User: A lone tryptophan sits among the helices of this site on a phage protein from Leptospira. What is designed against it?

Target: MQINRLEEIRLKNELDEEIAIWRPVVNGILTYSEACEMHPRDLAKANILVDRMIKEQKQAANKSRGK

Starting binder: MSLAEELKKQAIALKNAGMEHFREQRKSPEGMSEKDIEAFFEFMERVIRIMEKLEDKLGLEAKKEIIELQLELDPNNEEVLKAKEEVEKKLAEM

Backbone model:
């Protein structure tokens, strides 16, 4: 049984929404309960914060390597 | 790799991250609250529905993992034990 292109896009969107909950949780800025209850707009802001944290961690690692 | 195969990999990774997080949080001194546990299982139910839409066997395998976790929390839950038998029967038929 194959899934058509529209169903694949719909499933991708659903999966991306679930990942948006988990990224802040596994990076320690939200509890799971908080992420599940959060308004989508605020959850998006939390994911932007995660992006910044990862970027800062990469920059700090590069400076330590360079001395 | 097709989009469907990529989505299967992402769904599996998401399920594994959820299971790992749940087990790590339960090791903490306070553990997970009843509210946290309820929210986790509601989340996993949504992930399982996505996995079922991608592939029936994938959804059943994920459901079996969640059932086993439920039995860790409540080993004598007869409804969950029955659900385990039903899932294992369906997997054996595939």
């Amino acid at each position: 049984m194959q899934i058509n292109r529209l169903e694949e896009i719909r499933l991708k969107n659903e999966l991306d929404e679930e990942i948006a909950i988990w990224r802040p949780v596994v990076n320690g800025i939200l509890t799971y309960s908080e992420a599940c209850e959060m308004h989508p707009r605020d959850l998006a802001k939390a994911n932007i914060l995660v992006d910044r944290m990862i970027k800062e961690q990469k920059q700090a690692a590069n400076k330590s390597r360079g001395k | 790799m097709s989009l469907a195969e990529e989505l299967k990999k992402q769904a599996i990774a998401l399920k594994n991250a959820g299971m790992e997080h749940f087990r790590e949080q339960r090791k903490s001194p306070e553990g997970m609250s009843e509210k946290d546990i309820e929210a986790f299982f509601e989340f996993m139910e949504r992930v399982i529905r996505i996995m079922e839409k991608l592939e029936d066997k994938l959804g059943l395998e994920a459901k079996k993992e969640i059932i086993e976790l439920q039995l860790e929390l409540d080993p004598n839950n007869e409804e969950v034990l029955k659900a385990k038998e039903e899932v294992e029967k369906k997997l054996a038929e595939m």

Expert: A helical minibinder of 94 residues, whose first two helices face that tryptophan, the target's Trp22. All structures and effects here come from computation, with no experimental confirmation. Each round edits the best binder so far, the parent.

User: Do valine in place of Ala39, tryptophan in place of Phe40 and lysine in place of Arg46 weaken binding?

Expert: No, predicted binding is about unchanged, and the parent stays. On the second helix, Val39 adds the target's Cys36 to its Tyr32 contact, and Trp40 still meets Trp22 and Tyr32. Lys46 loses the salt bridge to the target's Glu18, so gains and losses may cancel.

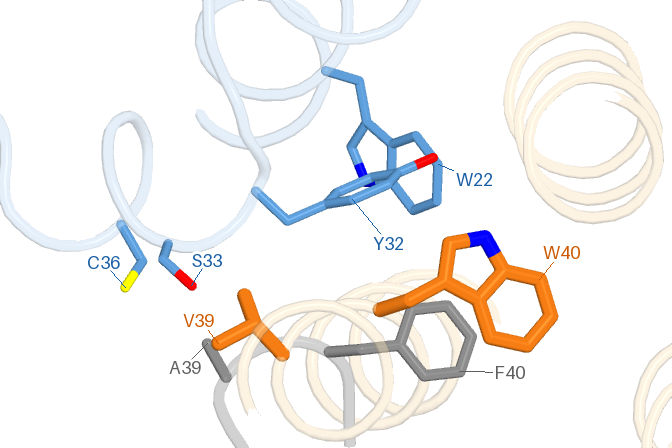
Valine in place of Ala39 and tryptophan in place of Phe40 by Trp22, Tyr32 and Cys36, with old side chains gray, new ones orange and target residues blue. Each close-up shows one of several predicted models, with close polar atoms joined by dashes; some don't hold up in repeat predictions, and the text doesn't count them.

User: Do methionine in place of Leu3, glycine in place of Ala17 and proline in place of Leu54 sacrifice binding strength?

Expert: Yes, predicted strength falls sharply, with no reliable pose. In the parent, these positions meet the target's Glu8, Trp22 (faintly) and Leu11, respectively. Glycine and proline both destabilize helices, but this round cannot separate the edits.

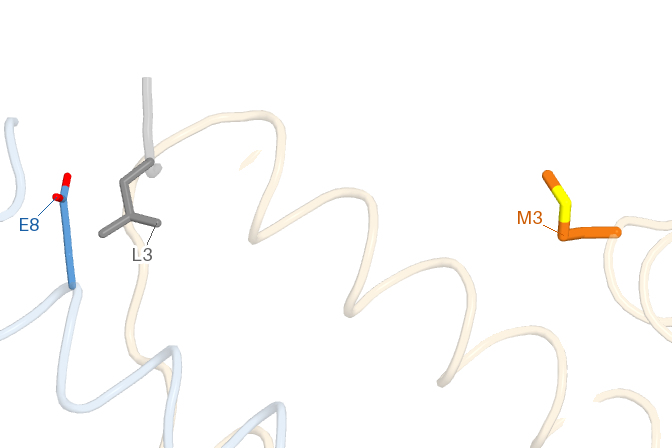
Methionine in place of Leu3, overlaid on the parent's pose near the target's Glu8.

User: Is binding enhanced by phenylalanine in place of both Leu14 and Ala39, with arginine in place of Leu54?

Expert: No, it is predicted to be greatly diminished, and placement becomes uncertain. The original residues cover the target's Trp22, Tyr32 and Leu11. Added bulk, or a charge facing Leu11, could be responsible.

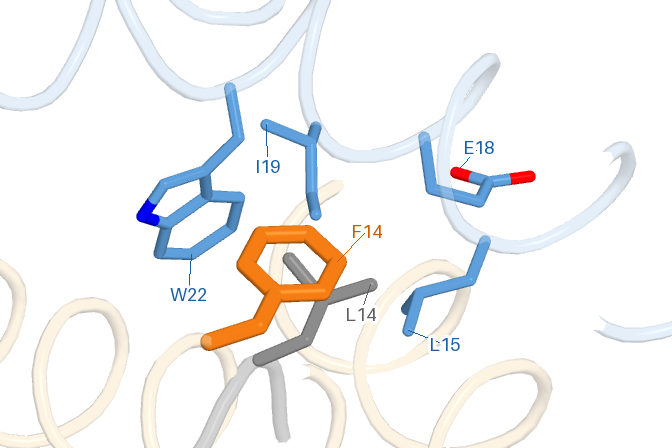
Phenylalanine in place of Leu14, near the target's Glu18, Ile19 and Trp22.

User: How would you describe the impact of phenylalanine in place of Leu14 alone?

Expert: Negligible, by prediction, so leucine stays. Either side chain rests on the target's Glu18, Ile19 and Trp22 from the first helix. The preceding loss therefore probably involves the other edits.

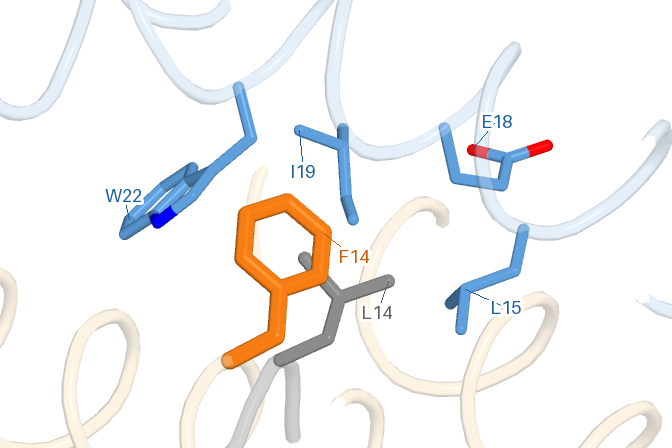
Phenylalanine in place of Leu14, beside the target's Leu15, Glu18, Ile19 and Trp22.

User: With tyrosine in place of Leu7, how does the binder compare with the parent?

Expert: It is predicted to bind far worse, without a dependable pose. Leu7, on the first helix, lies against the target's Glu8 and Lys12, whose side chains have greasy stems. A long, rigid ring may not fit there.

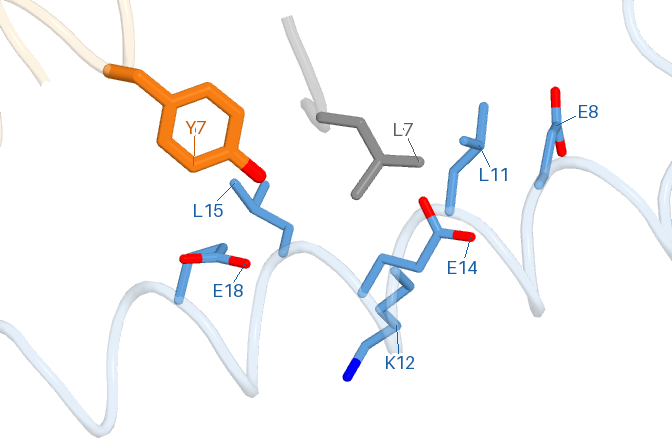
Tyrosine in place of Leu7, overlaid on the parent's pose near the target's Glu8, Leu11 and Lys12.

User: Does proline in place of Leu54 alone make a weaker binder?

Expert: Yes, much weaker in the prediction, with no trustworthy pose. Leu54 covers the target's Leu11. Proline shortens that reach and lacks the backbone hydrogen a helix needs, which could suffice to explain the second round too.

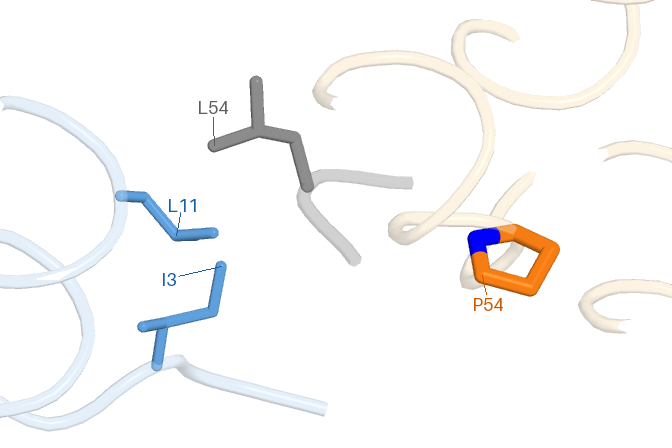
Proline in place of Leu54, overlaid on the parent's pose near the target's Ile3 and Leu11.

User: Do methionine in place of Ala11, valine in place of Gly18 and glycine in place of Phe40 sacrifice strength?

Expert: Yes, a great deal of predicted strength. Met11 keeps contact with the target's Leu15 and Val18 leans on Trp22, but Gly40 only grazes Trp22 and gives up Tyr32. The binder's Lys53 also loses its salt bridge to the target's Glu14. The missing ring is a plausible cause, though it is not isolated.

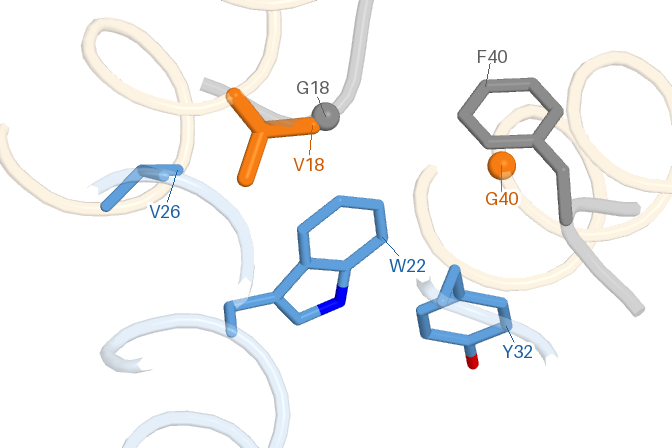
Glycine in place of Phe40 and valine in place of Gly18, near the target's Trp22, Val26 and Tyr32.

User: Is binding enhanced by isoleucine in place of Gln10?

Expert: No, modelled binding is much diminished, and the pose is unresolved. Gln10, on the first helix, touches the target's Leu15. Isoleucine might seem a natural partner for leucine, and the contacts do not explain this loss.

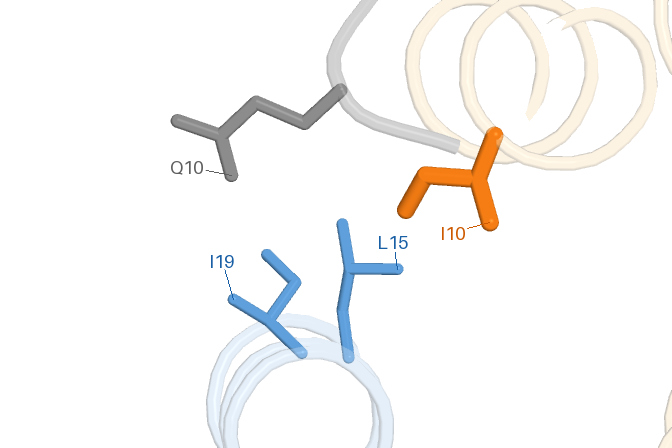
Isoleucine in place of Gln10, overlaid on the parent's pose near the target's Leu15 and Ile19.

User: What is the impact of asparagine in place of Asp36, phenylalanine in place of Ala39 and alanine in place of Ile50?

Expert: Strongly negative, by prediction, with no firm placement. In the parent, Asp36 hydrogen-bonds to the target's Ser33, Ala39 meets Tyr32, and Ile50 covers Glu14 and Leu15. Crowding at 39 or a cavity at 50 could contribute.

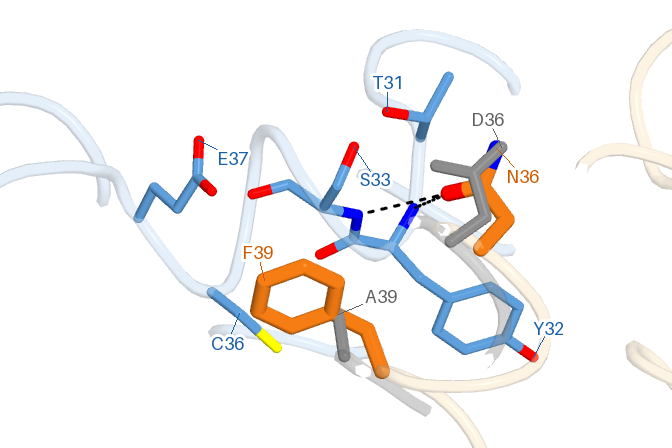
Phenylalanine in place of Ala39 and asparagine in place of Asp36, near the target's Tyr32, Ser33 and Cys36.

User: With tyrosine in place of His21 and phenylalanine in place of both Arg46 and Leu54, how does binding compare?

Expert: It is computed to be far worse, and no pose is convincing. His21 touches the target's Val25, Arg46 pairs with Glu18, and Leu54 meets Leu11. The new rings remove a charge pair and may crowd the interface, but their shares are unknown.

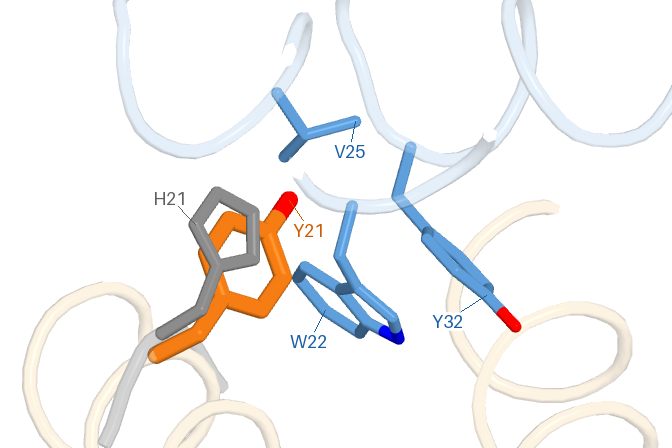
Tyrosine in place of His21, overlaid on the parent's pose near the target's Trp22, Val25 and Tyr32.

User: Does asparagine in place of Asp36 alone make a weaker binder?

Expert: No, a stronger one is predicted, and it becomes the parent. Aspartate, early in the second helix, hydrogen-bonds to the target's Ser33. Asparagine bonds to the backbone of both Tyr32 and Ser33 and nestles against Tyr32. Its neutral amide can donate hydrogen bonds as well as accept them, which probably suits this stretch.

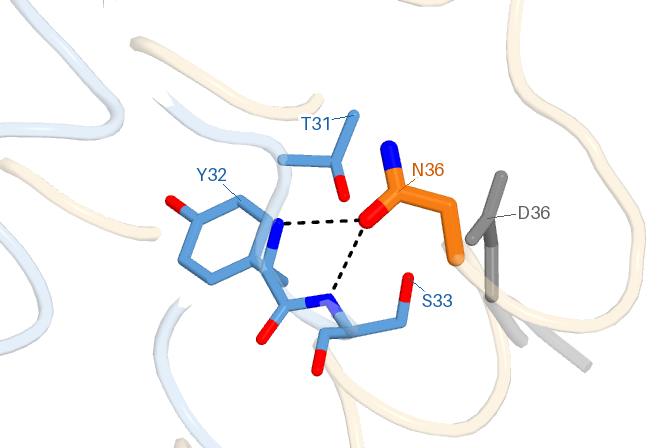
Asparagine in place of Asp36, beside the target's Thr31, Tyr32 and Ser33.

User: Does histidine in place of Ala4 sacrifice strength?

Expert: No, predicted strength is preserved, and the parent stays. This first-helix position trades the target's Glu8 for Ile3, while the binder's Leu7 loses touch with the target's Leu11. It looks like an even exchange at the interface's edge.

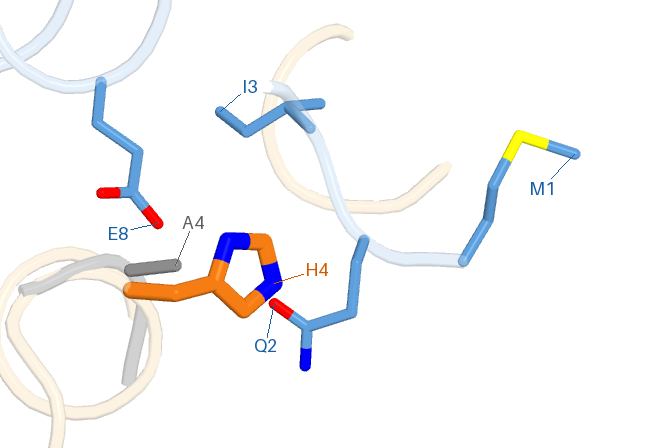
Histidine in place of Ala4, near the target's Ile3 and Glu8.

User: Is binding enhanced by glutamate in place of Gln10?

Expert: No, it is essentially unaltered in the prediction, so glutamine stays. In this parent Gln10 only brushes the target's Leu15, and glutamate sits near the like-charged Asp16 at no evident cost. Given the isoleucine result, the position may prefer a flexible polar side chain.

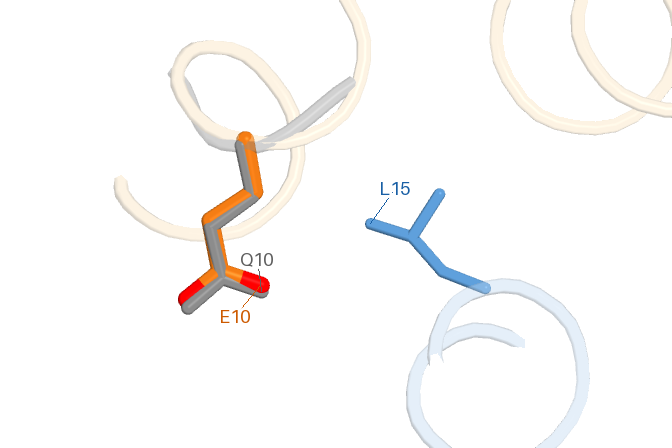
Glutamate in place of Gln10, near the target's Leu15.

User: How would you describe the impact of valine in place of Ala4, serine in place of Ala11 and lysine in place of Ile50?

Expert: Very negative, as modelled, with the pose left uncertain. Ala4 meets the target's Glu8, while Ala11 and Ile50 both touch Leu15. Polar groups around that leucine may be costly, though no edit is isolated.

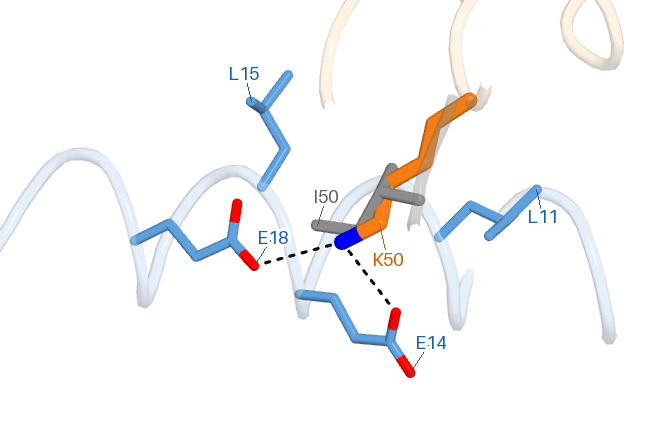
Lysine in place of Ile50, near the target's Leu11, Glu14, Leu15 and Glu18.

User: With tyrosine in place of Phe43, how does the binder compare with the parent?

Expert: It is predicted to bind worse. From the second helix, Phe43 meets the target's Glu18, Trp22 and Tyr32. Tyrosine leaves Glu18, adds Ile21 and Cys36, and hydrogen-bonds to the Cys36 backbone. Burying a hydroxyl in this largely nonpolar pocket may cost more than that bond repays.

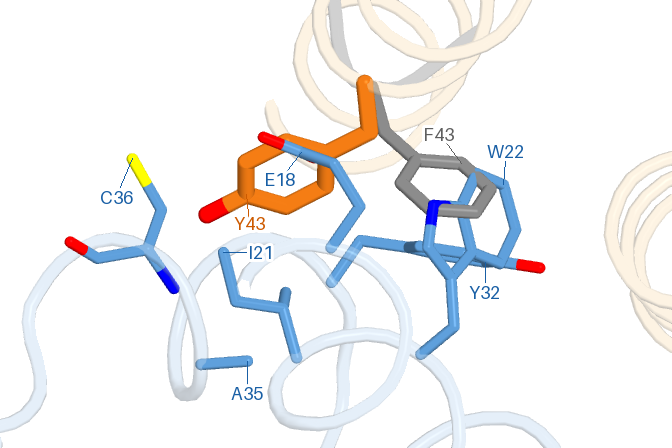
Tyrosine in place of Phe43, among the target's Ile21, Trp22, Tyr32 and Cys36.

User: Do leucine in place of Ala4, methionine in place of Phe43 and leucine in place of Lys64 weaken binding?

Expert: No, predicted binding is stronger, and all three edits pass into the new parent. Leu4 moves from the target's Glu8 to Ile3. Met43 leaves Glu18, keeps Trp22 and Tyr32, and reaches Ile21, Ala35 and Cys36, perhaps because a flexible nonpolar chain fills the pocket well. The binder's Phe22 gains a backbone hydrogen bond with the target's Tyr32. Position 64, on the third helix, makes no lasting contact either way. No edit can be credited alone.

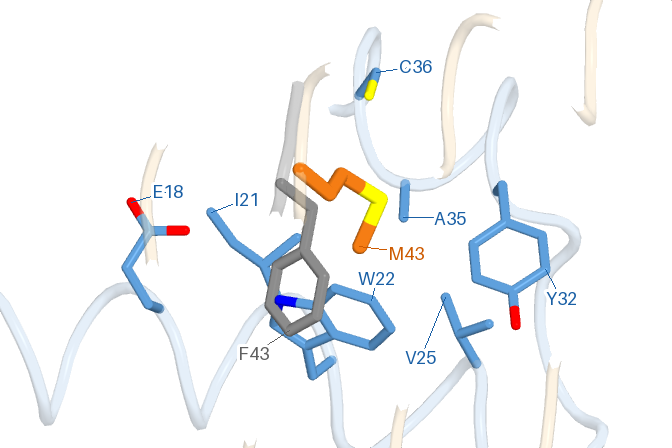
Methionine in place of Phe43, among the target's Ile21, Trp22, Tyr32, Ala35 and Cys36.

User: Do arginine in place of Phe22, glutamate in place of Lys35 and arginine in place of Lys53 sacrifice strength?

Expert: Yes, predicted strength drops steeply, and no pose is reliable. Phe22 makes that backbone bond, while Lys35 and Lys53 form salt bridges with the target's Glu37 and Glu14. Reversing the charge at 35 could turn attraction into repulsion, though the other edits may matter too.

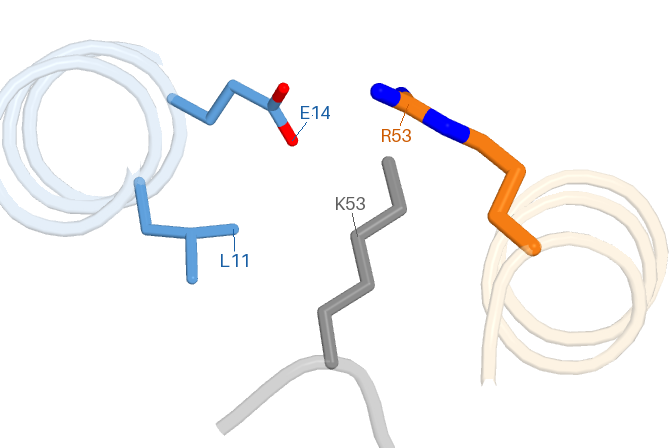
Arginine in place of Lys53, overlaid on the parent's pose near the target's Leu11 and Glu14.

User: Which design is best overall?

Expert: The one carrying Leu4, Asn36, Met43 and Leu64. It is predicted to bind far better than the start, with a confidently modelled interface.

Final binder: MSLLEELKKQAIALKNAGMEHFREQRKSPEGMSEKNIEAFFEMMERVIRIMEKLEDKLGLEAKLEIIELQLELDPNNEEVLKAKEEVEKKLAEM

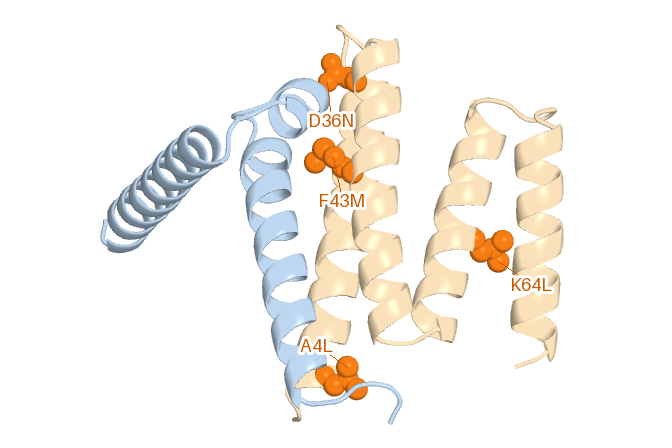
The whole final complex, target pale blue and binder pale orange, with side chains that differ from the start as orange spheres.

User: What does this target want from a binder?

Expert: The predictions favor nonpolar cover for the target's Trp22 and Tyr32, from binder positions 14, 40 and 43. Leucine or phenylalanine serves at 14 and an aromatic ring at 40, while the best design has methionine at 43. The clearest single preference is asparagine at 36, bonding to the target's backbone at Tyr32 and Ser33.

They also favor keeping the binder's Leu7, Ala11, Ile50 and Leu54 over the target's Leu11 and Leu15. The binder's Lys35, Arg46 and Lys53 pair with the target's Glu37, Glu18 and Glu14, though none is tested alone.

They disfavor tyrosine at 7 or 43, isoleucine at 10 and proline at 54. Phenylalanine at 39, glycine at 40 and alanine or lysine at 50 are suspect, but only from combined edits.